How does a small helical protein grip a surface that mixes exposed greasy side chains with positive charges? That is the problem posed by this site on phospholipase A2 from Testudines (turtles). A binder has to shield aromatic and aliphatic groups from water while giving the polar groups among them suitable partners.

Target sequence: MKMKNLLVFAVLFGSLWELQKMIKQVTGKSALWNYSNYGCHCGSGGKGTPTDDTDQCCYLHDCCYKRLRHHGCNAKFTTYSYFYLSGRIYCGLGSWCKRESCQCDSDLVLCLKKHLSSYKTGYRFYRKRRCGDRAPTC

Starting design, a 72-residue minibinder: NELELLIEALEILIAYIFQGNKEGFKEAYIEIGQDIQDQGLDEVIENIISFLDKNYGEAAQMAYVEYLLSKQ

Computed backbone of the complex, before any changes:
């Protein structure tokens, strides 16, 4: 895979590419292996009461993206720039949608870092049928 | 034994990587993880993750993002 393909790939994937990099940088855990099916809300889809504080972070992130969609901003497809320095995330300049998408992702990853000590490997492959059918109100 | 479980899991998961089957990979990762974890063999899971991340991690992460973007 050549460098050109990585650059095109990043542009086409938007915020989710930035988010997966941010998660690894801030928590030390790869999003794919550790957060792609964690609890009831980490990864794709989400229903039920969050299983723990880590899952609560993901629930709130889902709510953050939903709020942006209501204002015409599809965060998962929105690119932004950021840098991480001294434990802080600095979102780059850009449109309202870019800044808010970066903020949603920043809030998530800092929340995940805060709760790393209670990350439970037993929830990494959570069985979604255990989450019930009711989506909590944001 | 644990080694046989590790090799069997890797063969399945690597086959999905070579096929480019993103959905199949994700589903198999979750199912294999569940089955091994039910057996109380968390170290086997870590060894699977370590091997895949070392040898395929960048490609797998790219495919995962593509998969998520293909979902509504």
């Amino acid at each position: 895979m050549k460098m050109k393909n990585l650059l095109v790939f990043a542009v086409l994937f938007g915020s989710l590419w930035e988010l997966q990099k941010m998660i690894k940088q801030v928590t030390g855990k790869s999003a794919l292996w550790n957060y792609s099916n964690y609890g009831c809300h980490c990864g794709s889809g989400g229903k039920g009461t969050p299983t723990d504080d880590t899952d609560q972070c993901c629930y709130l992130h889902d709510c953050c993206y939903k709020r942006l969609r209501h204002h015409g901003c599809n965060a998962k497809f929105t690119t932004y720039s950021y840098f991480y320095l001294s434990g802080r995330i600095y979102c780059g300049l850009g449109s309202w949608c870019k800044r808010e998408s970066c903020q949603c992702d920043s809030d998530l990853v800092l929340c995940l870092k805060k709760h790393l000590s209670s990350y439970k490997t037993g929830y990494r492959f959570y069985r979604k049928r255990r989450c019930g059918d009711r989506a909590p109100t944001c | 034994n644990e080694l046989e479980l590790l090799i069997e899991a890797l063969e399945i998961l690597i086959a999905y990587i070579f096929q480019g089957n993103k959905e199949g990979f994700k589903e198999a990762y979750i199912e294999i993880g569940q089955d091994i974890q039910d057996q109380g063999l968390d170290e086997v899971i870590e060894n699977i993750i370590s091997f895949l991340d070392k040898n395929y991690g960048e490609a797998a992460q790219m495919a995962y993002v593509e998969y998520l973007l293909s979902k509504q």

All structures and outcomes here come from computational prediction, and real binding may differ.

The binder meets the target with its second and third helices. Each step makes one mutation in the parent sequence, meaning the best design so far, and is compared with it.

Problem: K26, in binder helix 2, rests against target S36 and hydrogen bonds to its backbone. What does K26H do?

Solution: It is predicted to boost binding, and H26 enters the parent sequence. The histidine still lies against target S36 and forms a hydrogen bond with it. That bond may help, but so may shedding a positive charge near a target rich in lysine and arginine.

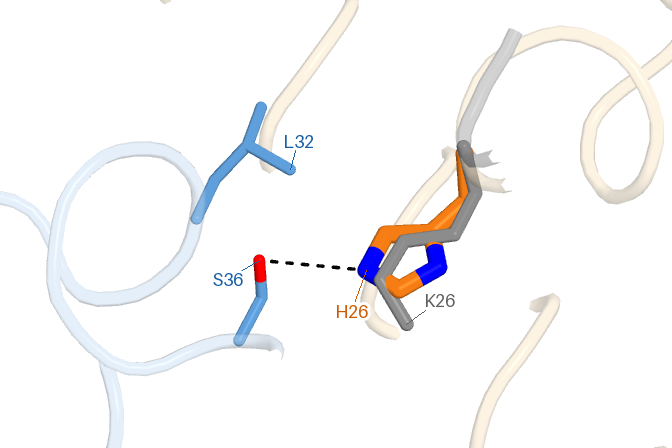
K26H beside target L32 and S36, with the old side chain in gray, the new one in orange and target residues in blue. In every panel, a dashed line is a polar contact in that particular model; the text goes by what most predictions agree on, which may be fewer bonds.

Problem: G33, in binder helix 2, only grazes target F125. How does G33L fare?

Solution: The mutation is predicted to diminish binding sharply, so glycine stays. Leucine contacts target F125, and its neighbors gain polar contacts with target Y126 and R127. However, binder H26 leaves target S36, and binder Y29 loses its hydrogen bond to target W33. The added bulk probably levers the helix out of its seat.

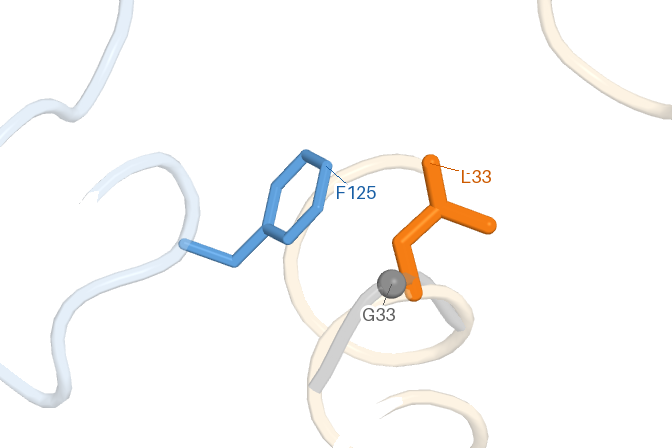
G33L with target F125.

Problem: D53, in binder helix 3, touches target W33 and hydrogen bonds to it. What follows from D53M?

Solution: This is predicted to diminish binding greatly and is dropped. The binder shifts, placing methionine against target F13, W17 and Q20, while binder H26 loses target S36. Aspartate is a good acceptor for the tryptophan ring's NH, and that bond likely helps fix the binder's position.

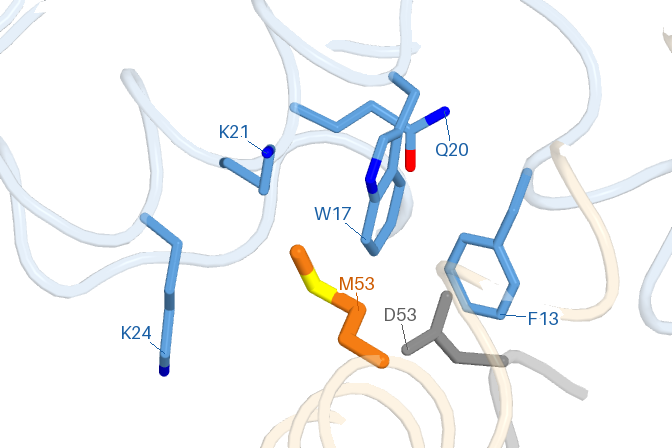
D53M, with the earlier binder overlaid on the new pose, near target F13, W17 and Q20.

Problem: Q37, in binder helix 2, hydrogen bonds to the backbone of target T121 and touches target G122. What happens with Q37T?

Solution: Threonine is predicted to diminish binding severely, and glutamine is kept. The variant cannot be placed reliably on the target, so its contacts are unknown. Threonine may be too short to reach the target backbone, and its branched side chain is less suited to a helix.

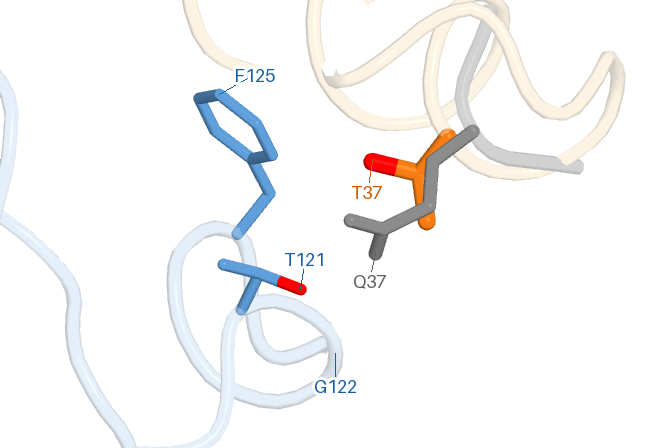
Q37T, overlaid on the earlier pose, with target T121, G122 and F125.

Problem: V65, in binder helix 3, sits against target L16 and W17. What is the effect of V65W?

Solution: It is predicted to diminish binding by a wide margin, so valine remains. Tryptophan touches target L16, Q20 and A31 but not W17, and binder L68 loses its backbone hydrogen bond to target K76. The large ring probably crowds the site and displaces the end of the helix.

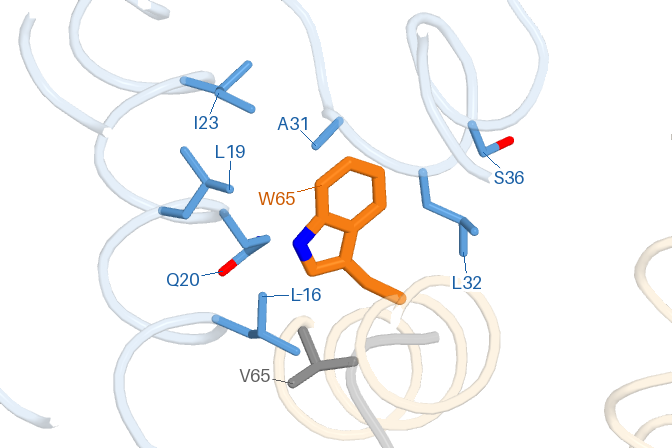
V65W among target L16, Q20, A31 and L32.

Problem: Binder D53 in helix 3 remains the hydrogen bond partner of target W33. How does D53H compare?

Solution: Histidine is predicted to diminish binding strongly and is not kept. The binder again moves, with H53 against target W17 and K21, and binder I30 loses target F125. Both replacements are larger than aspartate, lack its charge and leave target W33, suggesting that a compact carboxylate suits this position.

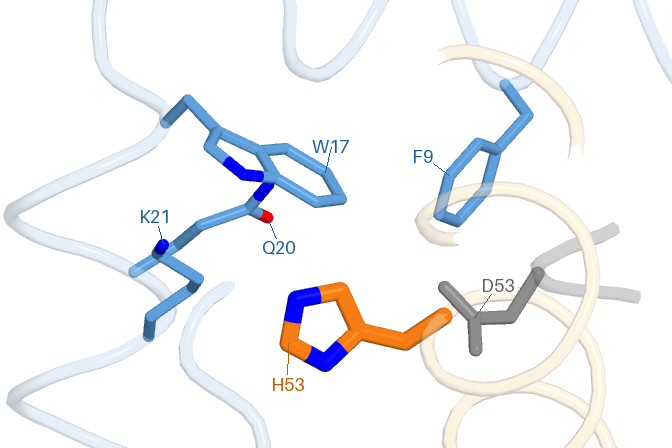
D53H, with the earlier binder overlaid on the new pose, near target W17 and K21.

Problem: L69, near the end of binder helix 3, contacts target L16, K76 and F77. What does L69F bring?

Solution: Predicted binding is about the same, and the parent sequence keeps leucine. Phenylalanine retains those partners and adds target F13, while binder F69 and Q72 gain backbone hydrogen bonds to target K76. Binder L68 loses target L16, however, so gains and losses may cancel.

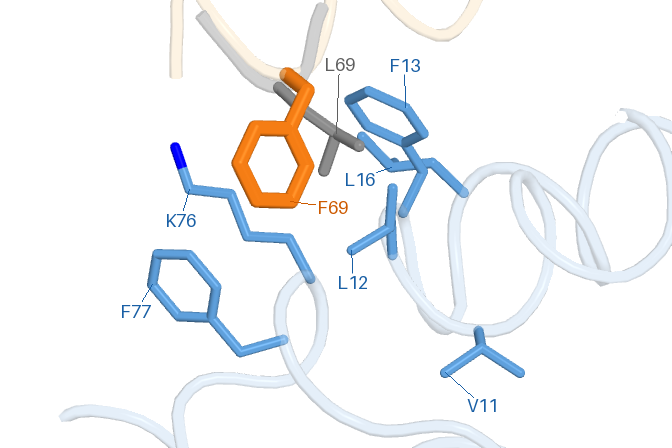
L69F with target F13, L16, K76 and F77.

Problem: Y64, in binder helix 3, lies against target L32 and S36. What comes of Y64F?

Solution: Removing just the hydroxyl is predicted to diminish binding drastically, so tyrosine stays. No dependable arrangement of the complex emerges. The hydroxyl might suit the partly polar surroundings, but it makes no evident hydrogen bond to the target, and the contacts do not explain so large an effect.

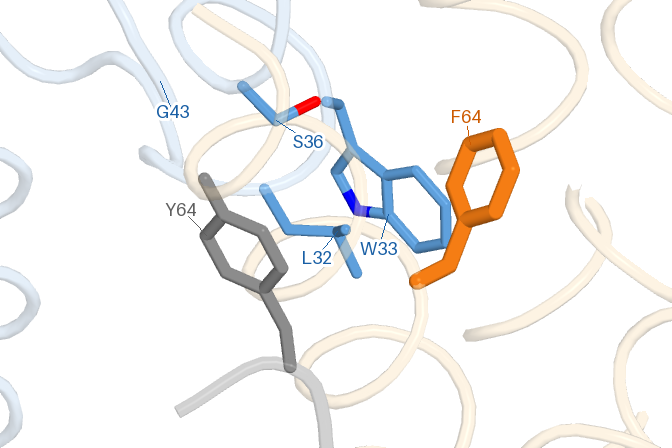
Y64F, overlaid on the earlier pose, with target L32, W33 and S36.

Problem: I45, in binder helix 3, touches target F125. How does the design respond to I45M?

Solution: The mutation is predicted to leave binding essentially unchanged and is not carried forward. Methionine also touches target F125, and binder F25 gains contact with target L32. Either medium-sized nonpolar side chain seems able to cover the target's ring.

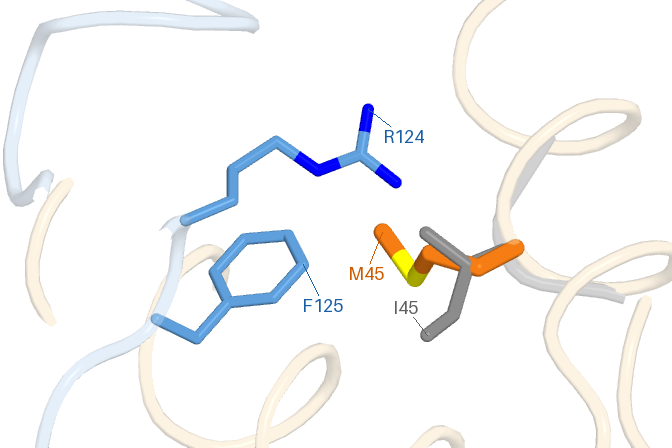
I45M beside target R124 and F125.

Problem: E46, in binder helix 3, forms a salt bridge with target R124. What does the charge reversal E46R do?

Solution: It is predicted to diminish binding greatly, and glutamate is retained. The new arginine finds no lasting partner, the binder shifts, and helix 2 loses hydrogen bonds to target S36 and F125. Replacing an attraction with a repulsion between like charges is the likely cause.

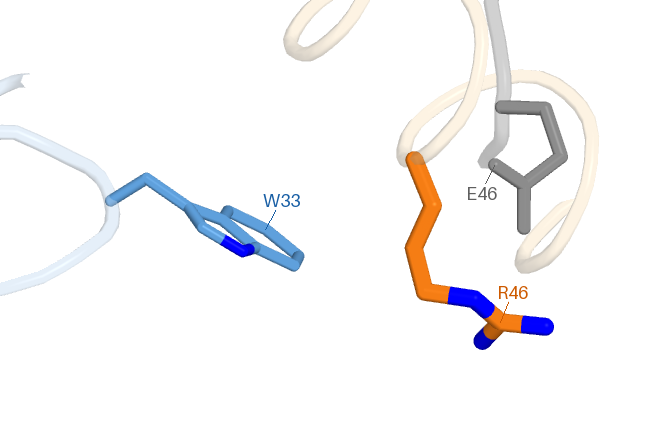
E46R, with the earlier binder overlaid on the new pose, near target W33.

Problem: K22, in binder helix 2, has no persistent contact with the target. What happens with K22A?

Solution: Alanine is predicted to boost binding, and the parent sequence now carries A22 and H26. A22 has no stable target contact either. Elsewhere, binder F25 gains target L32 and binder Y64 gains target A31, while binder H26 loses its hydrogen bond to target S36. The benefit is presumably indirect: alanine favors helices, and removing lysine may ease repulsion from the positively charged target.

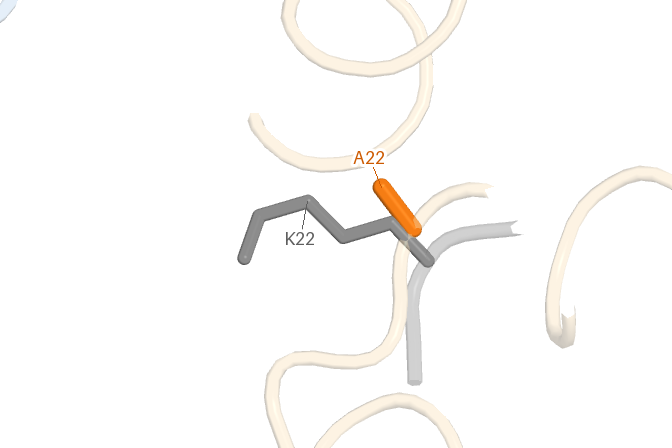
K22A, with no target residue near enough to be drawn.

Problem: Q34, in binder helix 2, touches target F125 and R127 and hydrogen bonds to the F125 backbone. How does Q34W fare?

Solution: This mutation is predicted to diminish binding and is set aside. Tryptophan keeps the same contacts, but binder Q37, one turn along, loses its hydrogen bond to target T121. Accommodating the ring may pull that neighbor out of place.

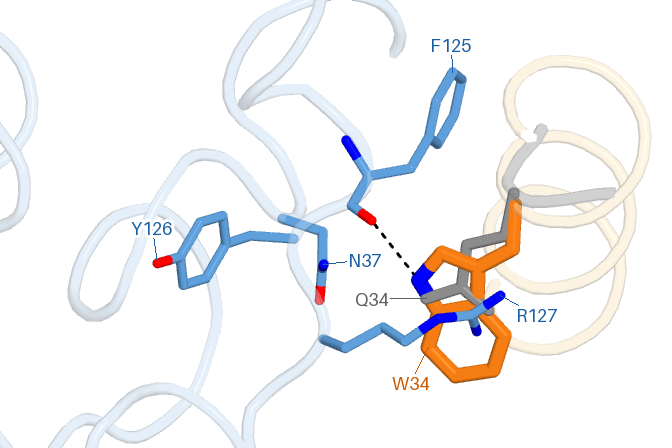
Q34W with target F125, Y126 and R127.

Problem: L52, in binder helix 3, leans on target W33. What is the effect of L52N?

Solution: Asparagine is predicted to diminish binding severely, so leucine stays. The binder's placement becomes too uncertain to assign contacts. Although similar in size to leucine, asparagine is costly to remove from water and probably spoils the nonpolar lining around target W33.

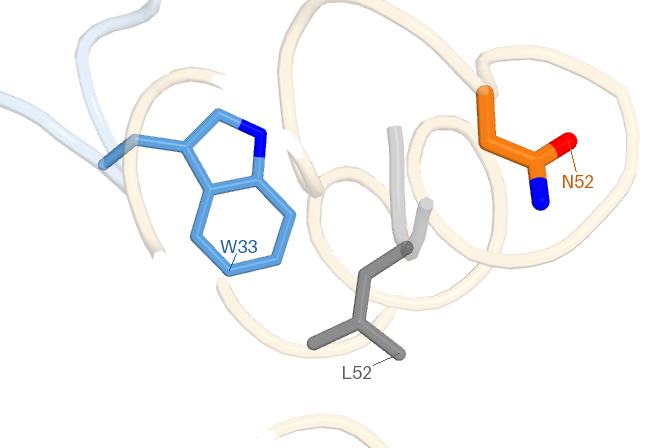
L52N, overlaid on the earlier pose, with target W33.

Problem: Y29, in binder helix 2, contacts target W33 and F125 and hydrogen bonds to the W33 backbone. What follows from Y29Q?

Solution: The swap is predicted to diminish binding sharply and is discarded. Glutamine hydrogen bonds to target S36 instead, and binder D53 and A60 also stop packing against target W33. A flexible amide apparently cannot replace a broad ring that spans the target's aromatic residues.

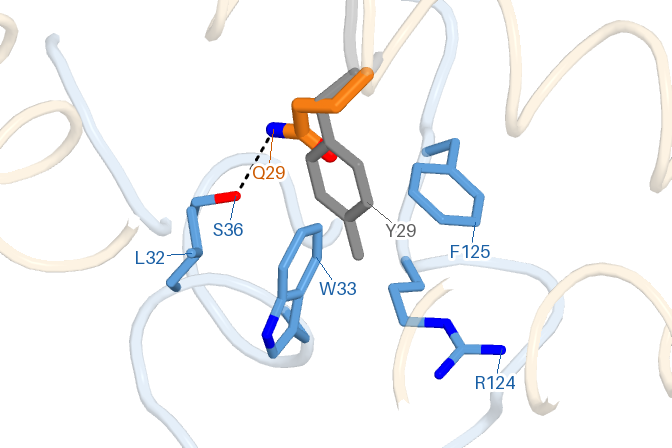
Y29Q among target W33, S36 and F125.

Problem: M62, in binder helix 3, lies against target F9 and W17. What does M62I do?

Solution: Little change in binding is predicted, and the parent sequence keeps methionine. Isoleucine holds on to target W17 but no longer reaches F9, which suggests that the latter contact contributes little.

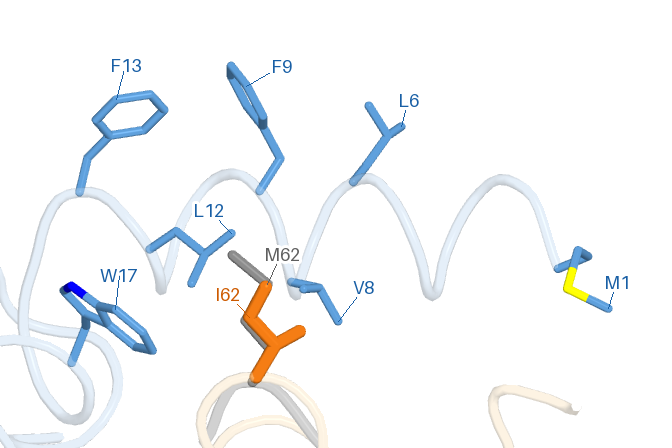
M62I near target F9, L12 and W17.

Problem: Q61, in binder helix 3, touches target W17 and Q20. What comes of Q61W?

Solution: It is predicted to diminish binding, so glutamine remains. Tryptophan keeps those partners and adds target L32, but binder Y64 loses target A31 and binder V65 loses target W17. The larger side chain seems to gain its contact at its neighbors' expense.

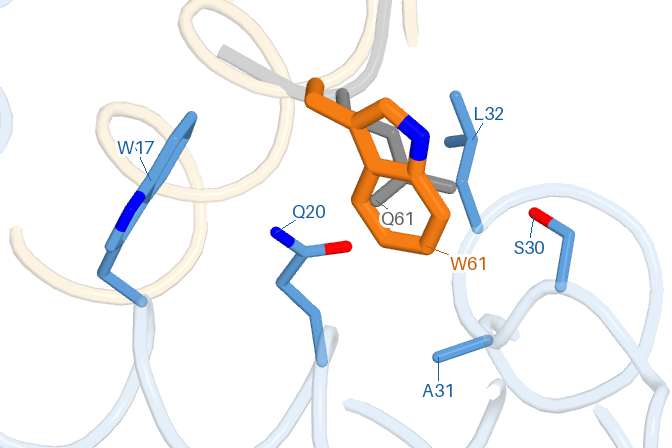
Q61W with target W17, Q20 and L32.

Problem: F25, in binder helix 2, covers target L32 and W33. How does F25V compare?

Solution: Valine is predicted to diminish binding greatly and is not adopted. It makes no consistent target contact. Binder H26 trades its packing against target S36 for a hydrogen bond to that residue's backbone, and binder L68 loses target L16. Valine is probably too short to shield this hydrophobic patch.

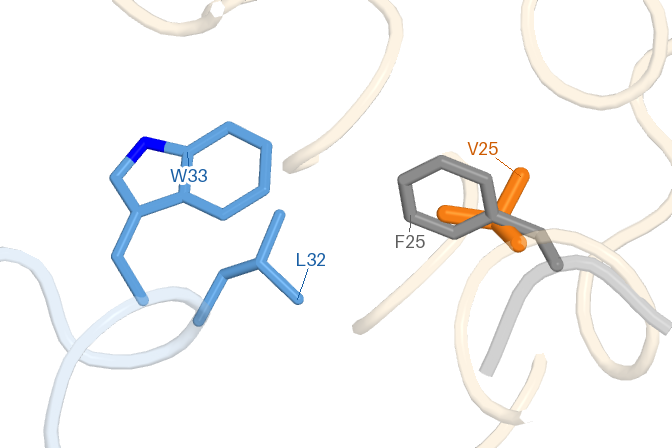
F25V beside target L32 and W33.

Problem: H26, in binder helix 2, now rests on target S36 without a hydrogen bond. What happens with H26M?

Solution: Methionine is predicted to boost binding and joins the parent sequence. It contacts target L32 in place of S36, pairing a flexible nonpolar chain with leucine. Since histidine outranks lysine and methionine outranks histidine, losing charge and gaining nonpolar contact likely matter more here than a hydrogen bond.

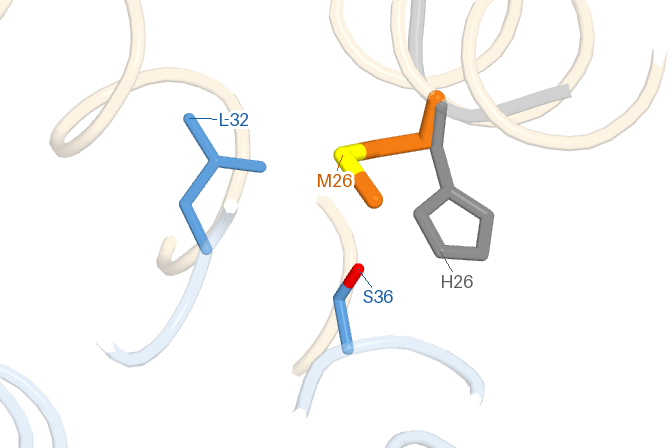
H26M beside target L32 and S36.

The best design overall carries K22A and K26M relative to the start, the latter reached by way of histidine. Together they are predicted to boost binding greatly, and the interface is modelled with confidence.

Final sequence: NELELLIEALEILIAYIFQGNAEGFMEAYIEIGQDIQDQGLDEVIENIISFLDKNYGEAAQMAYVEYLLSKQ

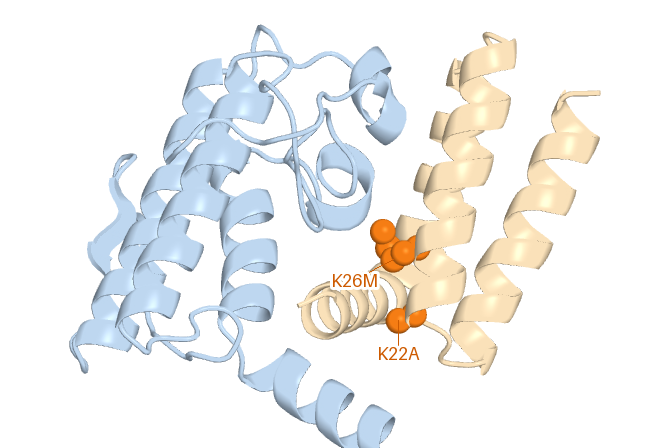
The whole final complex, with the target in pale blue, the binder in pale orange and side chains that differ from the start as orange spheres.

The predictions favor a binder that encloses target W33 and covers the nearby L32 and F125. On the binder, this calls for aromatic rings at F25 and Y29, a nonpolar L52 supported by I49 and A60, and tyrosine rather than phenylalanine at 64. Polar side chains appear to hold this core in register: binder D53 bonds to target W33, binder E46 pairs with target R124, and binder Q37 has the length to reach target G122. Binder D38 also pairs with target R127, though no step tests it.

Around that core, the predictions favor alanine at binder position 22 and methionine at 26, with little bulk at G33 and V65. Positions 45, 62 and 69 each tolerate the nonpolar alternative tried. They argue against positive charge at 22, 26 and 46, against tryptophan at 34, 61 and 65, and against shrinking the side chains that cover target W33 or making them more polar. On this target, an added contact tends not to raise predicted binding when it displaces those already in place.